Student: The target is the Smr domain of endonuclease MutS2 from Streptococcus thermophilus: LDLRGKRYEEAMQELDAFIDQALLNNMSQVEIIHGIGTGVIRDAVTKYLRRHRHVKNFEYAPQSAGGSGCTIATLG

The starting nanobody, numbered sequentially along its chain, is: QVQLQESGGGLVQAGGSLRLSCAASGSISSNTIMGWYRQAPGKQRELVAVILSGMRAYADSVKGRFTISRDNAKNTVYLQMDSLRPEDTAVYYCNAKNIYNPRVSYWGQGTQVTVSS

The predicted pose of the binder on its target:
């Protein structure tokens, strides 16, 4: 996995397309397993979700469901 | 070209469980959204669950009861269905969709799930 800009851009494009698909189908939550790793993808996901018009809230999953390696976004 | 084959459907009593499998032939890229749809008689086909890489989403009616997963080594997507209800009765279809061109999609032939009360 190459994390230089190319991979990062693909990850963000996938996130965007996935959120669009969920919204189109009236799904109220999306689970995003990003891991903790270097934090680059997690931070990018957080920034994306914070600014997204249709993301009402997001938080890390409970420890039993992935903890801080997984973000749960509520859509609306 | 991708071909999808569903299996695992059947008749089950309410409260029971089933596990659906969707085996894909050919290479499925990491930028392919895999999903399960269902269609009950007289209703429109509706999305049940989708998975892309490490992202998953569920229809509100199945959240907490259904789990979508993917085994890349077997090129297979699963739908674990627990706490089944009569309203889950439908033909379940596997779908593969390219994120950059969603009009290019592939469908399985479907597998029947019937939940008796």

Tutor: Every structure and every effect on binding we discuss is computed rather than measured.

Student: What does Y58W in the binder's CDR2 do?

Tutor: It is predicted to impair binding. Y58 only grazes the target's M27, Q29 and E31, while the larger tryptophan rests against Q29 and E31. Closer contact brings no benefit here, so the starting sequence remains the working design.

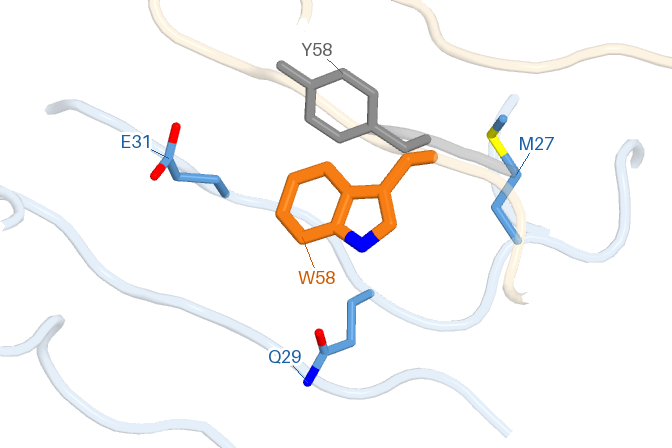
Y58W beside target M27, Q29 and E31, with the old side chain gray, the new one orange and target residues blue. These views use one predicted model apiece and draw its polar contacts as dashes; some don't hold up in repeat predictions, and the text doesn't count them.

Student: And A57W, next door?

Tutor: The prediction is that it impairs binding severely. The small alanine nestles against the target's F18, M27 and V30, whereas the tryptophan candidate finds no reliable placement. There is probably too little room for its rings.

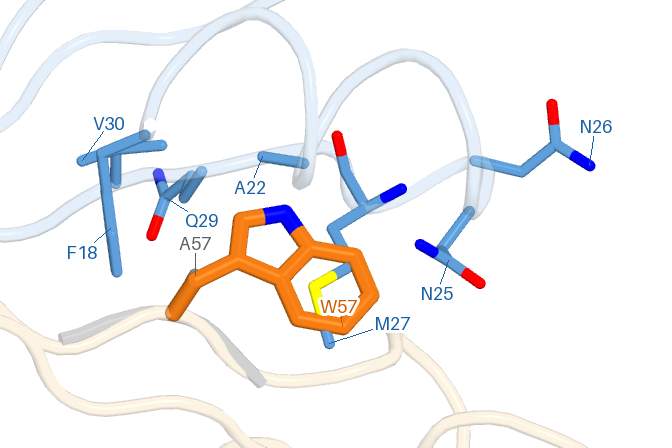
A57W laid onto the earlier design's pose, near target F18, M27 and V30.

Student: How about P102T in CDR3?

Tutor: This is predicted to improve binding, and it enters the working design. Proline makes no lasting contact, and threonine just brushes the target's Q21. Meanwhile the binder's I33 and I99 gain contact with target F18, and I99 trades target E14 for Q21. Removing the rigid proline may let the loop settle differently.

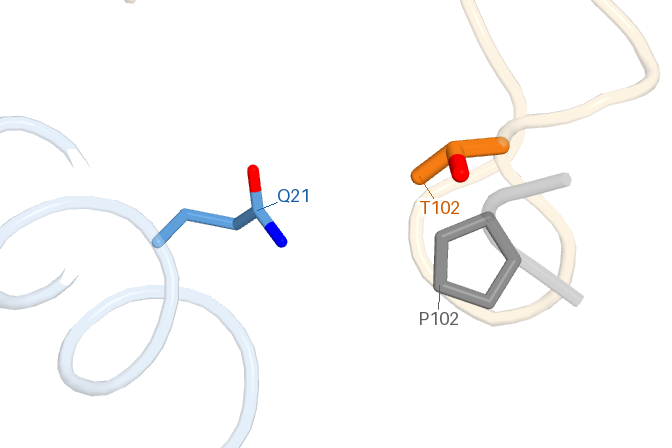
P102T beside target Q21.

Student: What about G54V in CDR2?

Tutor: Predicted binding is essentially unchanged, so glycine stays. Both residues form a backbone hydrogen bond with the target's I33. Valine adds nonpolar contact there, but losses elsewhere, including the bond from binder S53 to target E14, may offset it.

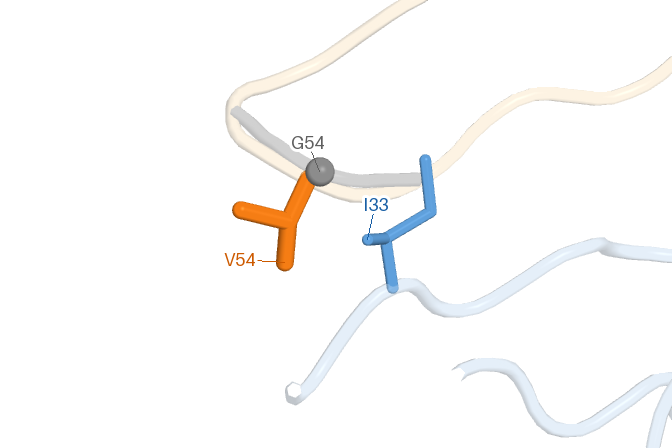
G54V beside target I33.

Student: Suppose S30R in CDR1 comes with Y58W?

Tutor: The pair is predicted to impair binding and is dropped. S30 skims the target's E14, while arginine forms a salt bridge with target E10. W58 again leans on target E31. Since Y58W was unfavorable alone, it may be masking any benefit from the salt bridge.

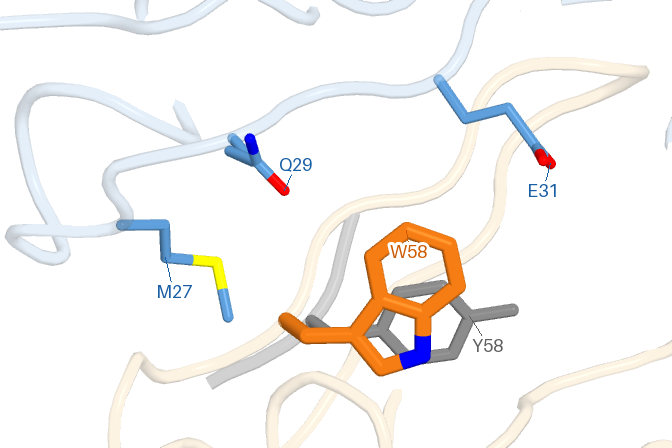
Y58W near target M27, Q29 and E31.

Student: What of S30T, Y58S and Y100R?

Tutor: Together they are expected to impair binding. T30 is as marginal as the serine was, and S58 no longer reaches the target's E31. In CDR3, Y100 lies against target A17, but arginine finds no stable partner. The binder's I33 and I99 also leave target F18. Lost nonpolar contact could explain this, though no single change can be blamed.

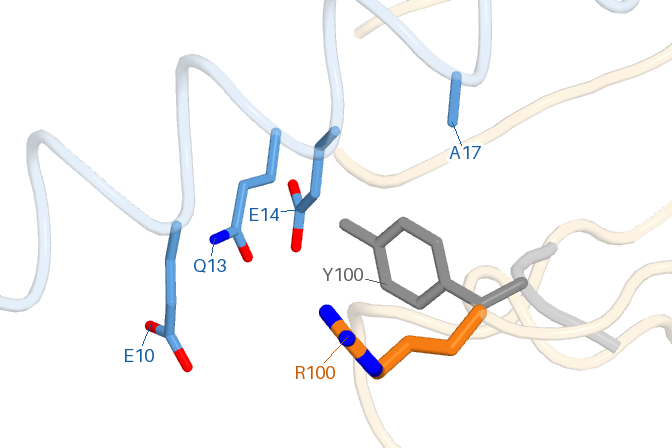
Y100R near target E10, Q13, E14 and A17.

Student: And M55I alone, in CDR2?

Tutor: It is predicted to impair binding sharply. M55 touches the target's E14, L15, F18 and I32, spanning a helix and a strand. Isoleucine keeps all but E14. It is also hydrophobic, but branches right beside the backbone, a shape that may fit this site poorly.

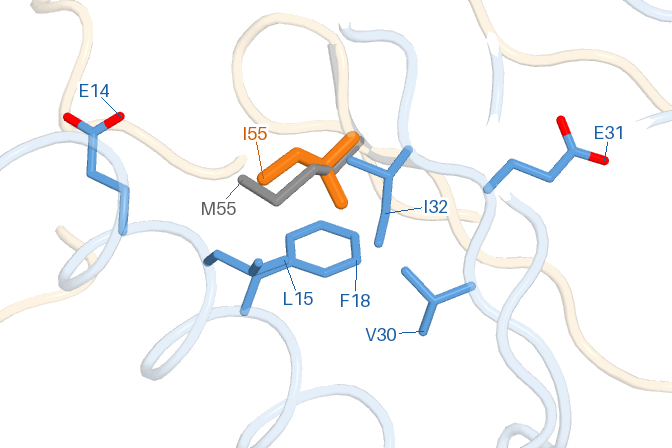
M55I among target E14, L15, F18 and I32.

Student: What happens with L52E and R56K, both in CDR2?

Tutor: They are predicted to impair binding greatly, leaving no trustworthy model of the complex. Beforehand, L52 sits against the target's F18, and R56 shares a backbone hydrogen bond with target E31. Putting a negative charge against an aromatic ring is the likelier problem, but the changes are not separated here.

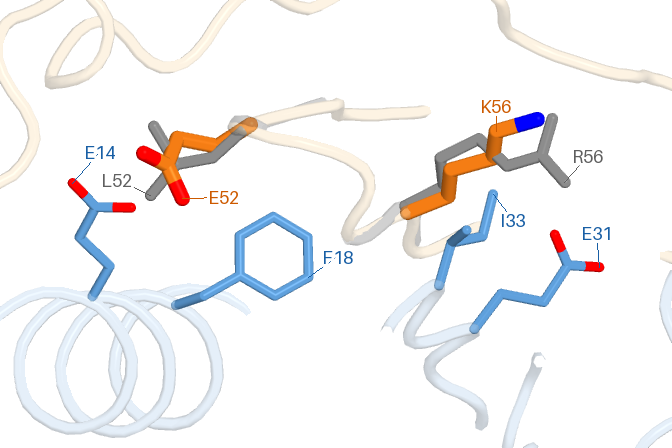
R56K and L52E near target E14, F18, E31 and I33.

Student: How does I51D, in the same loop, fare?

Tutor: It too is predicted to impair binding heavily. Either residue has only glancing contact with the target's F18, but with aspartate the binder's I33 and I99 lose theirs. I51 may support the nanobody's own fold, a job ill suited to a charged side chain.

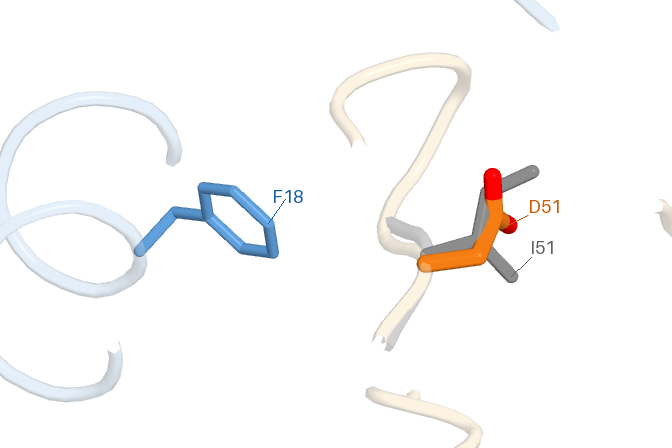
I51D near target F18.

Student: What about M55L with Y58F?

Tutor: This candidate is predicted to improve binding and becomes the working design. Leucine keeps methionine's contacts with the target's E14, L15, F18 and I32, and phenylalanine grazes the same residues as tyrosine. The contacts therefore don't explain the gain, and neither change can take sole credit.

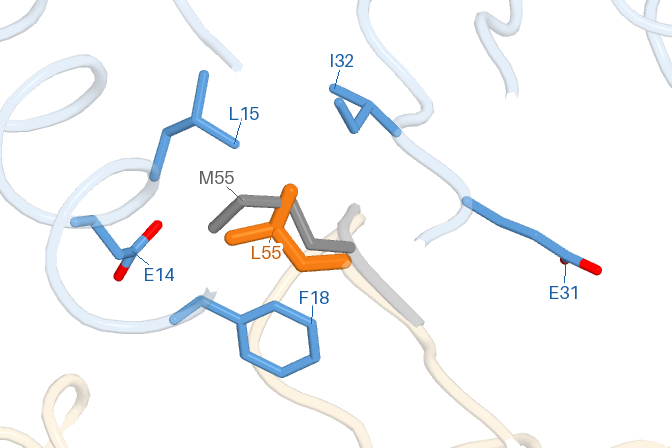
M55L among target E14, L15, F18 and I32.

Student: And S53N in CDR2, with I99L and S105Q in CDR3?

Tutor: The three are predicted to improve binding, and all join the working design. N53 preserves serine's hydrogen bond to the target's E14. L99 touches target E14 and A17, where isoleucine touched A17 and Q21. Position 105 has no persistent contact either way. The binder's F58 now meets target E31 and forms backbone hydrogen bonds with S28 and Q29, so closer pairing with that strand may contribute.

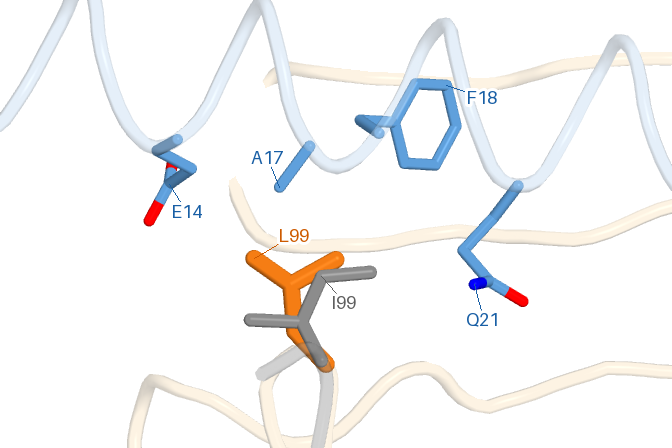
I99L near target E14, A17, F18 and Q21.

Student: What do N53D, L55M and F58Y do?

Tutor: They are predicted to impair binding. Aspartate replaces a hydrogen bond to the target's E14 with a nearby like charge, which probably repels. M55 keeps leucine's contacts, but Y58 lacks the backbone bonds to target S28 and Q29. A new salt bridge from binder R56 to target E31 does not make up the difference.

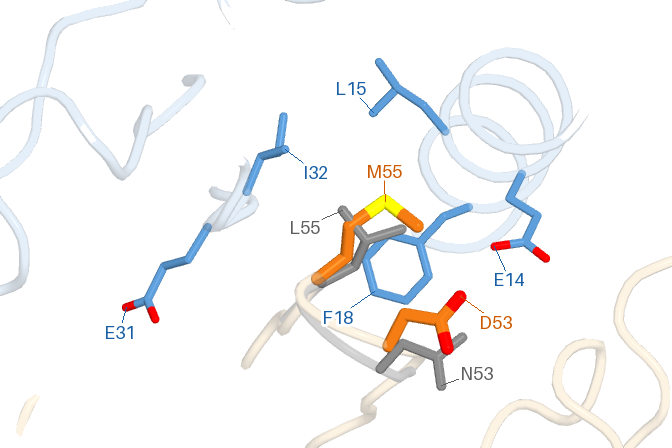
L55M and N53D near target E14, L15, F18, E31 and I32.

Student: And L55M with F58I and L99W?

Tutor: This combination is expected to impair binding. M55 again matches leucine's contacts, and W99 adds contact with the target's Q13 and a hydrogen bond to E14. However, I58 loses the backbone bonds and target E31, while binder D60 loosens from target S28. Losses along the strand may outweigh gains on the helix.

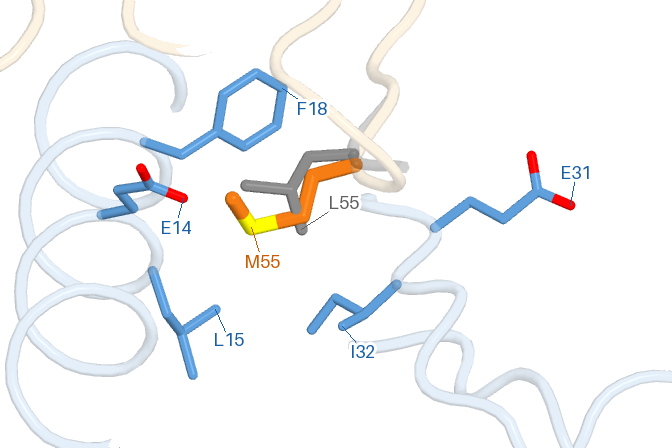
L55M among target E14, L15, F18 and I32.

Student: What follows from F58Y, K97P and Y100F?

Tutor: They are predicted to impair binding markedly. Y58 keeps phenylalanine's contacts this time, which points toward CDR3. There, proline loses lysine's light touch on the target's Q21, and F100 loses tyrosine's contacts with target Q13 and A17. Proline might distort the loop, or the tyrosine hydroxyl might matter.

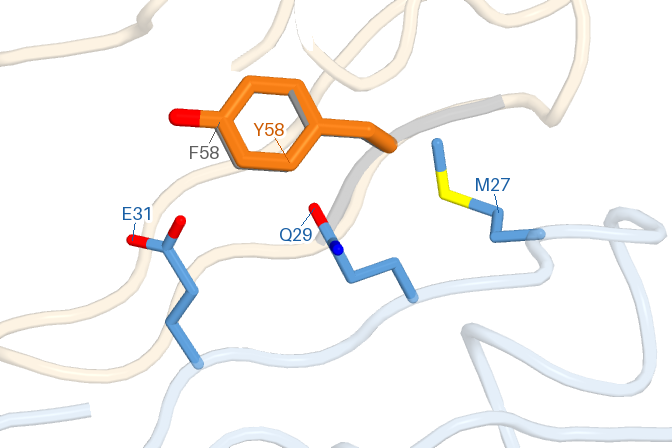
F58Y beside target M27, Q29 and E31.

Student: How about L55I by itself?

Tutor: The models expect it to impair binding substantially. Isoleucine holds the target's L15 and F18 but loses E14 and I32, and binder F58 loses its backbone bonds to the strand. Leucine and isoleucine are isomers, so shape seems to matter here beyond hydrophobicity.

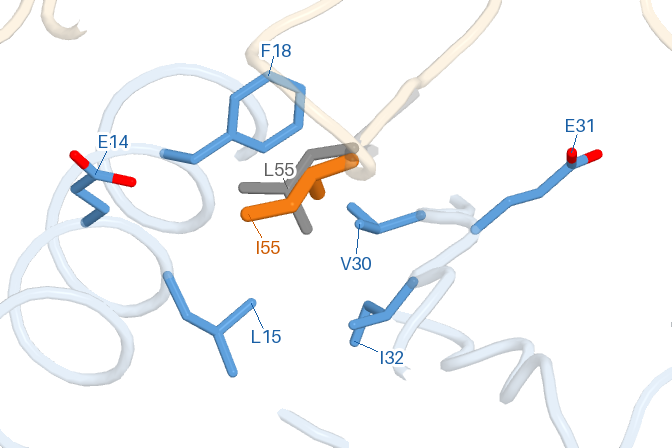
L55I among target E14, L15, F18 and I32.

Student: What about R56K, F58A and Y100H?

Tutor: The set is predicted to impair binding. K56 retains the backbone bond with the target's E31, as a backbone interaction need not depend on the side chain. A58 loses the bonds to target S28 and Q29 and the contact with E31, while H100 slips away from target Q13 and A17. Either loss could be responsible.

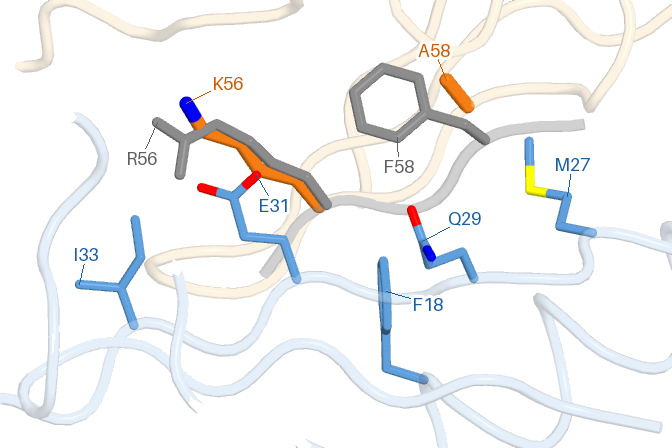
R56K and F58A near target F18, M27, Q29, E31 and I33.

Student: And F58E?

Tutor: It is predicted to impair binding severely. Glutamate keeps none of phenylalanine's contacts with the target's S28, Q29 and E31, and the whole binder shifts. Repulsion from the acidic E31 is a plausible cause.

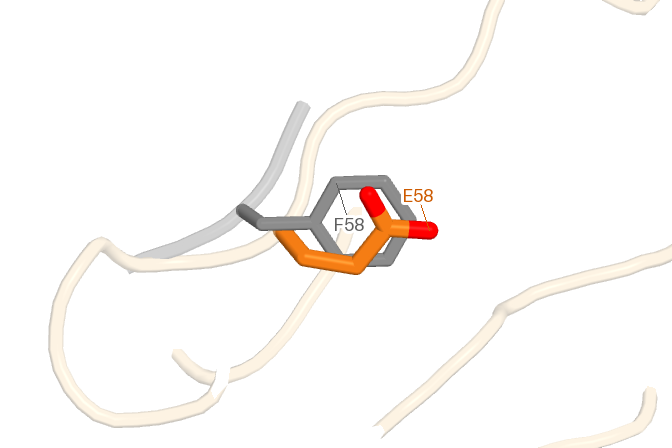
F58E, with the old binder laid onto the new pose and no target residue close enough to draw.

Student: Which design comes out best, then?

Tutor: The working design, carrying S53N, M55L, Y58F, I99L, P102T and S105Q. It is predicted to bind far better than the start, with a confidently modelled interface: QVQLQESGGGLVQAGGSLRLSCAASGSISSNTIMGWYRQAPGKQRELVAVILNGLRAFADSVKGRFTISRDNAKNTVYLQMDSLRPEDTAVYYCNAKNLYNTRVQYWGQGTQVTVSS

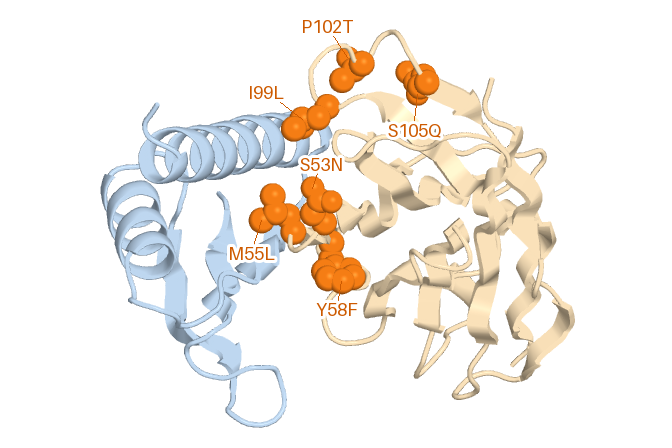
The final complex, with the target pale blue, the binder pale orange and side chains differing from the start as orange spheres.

Student: What does this target want from a binder?

Tutor: The predictions favor nonpolar cover around the target's F18, supplied by the binder's V50, L52, L55 and A57. Position 55 does well with leucine, tolerates methionine and fares badly with isoleucine. Position 57 appears to need something small.

They also favor backbone pairing between binder G54, R56 and F58 and the target strand from S28 to I33, supported by framework D60 at target S28. Phenylalanine is the best-supported choice at 58. On the target's helix, the favored design offers E14 a neutral hydrogen-bonding partner at 53, with L99 and Y100 against A17.

The predictions argue against tryptophan at 57 or 58 and acids at 51 or 58. Acids at 52 or 53, proline at 97 and replacements for Y100 also look risky, though each appears only alongside other changes.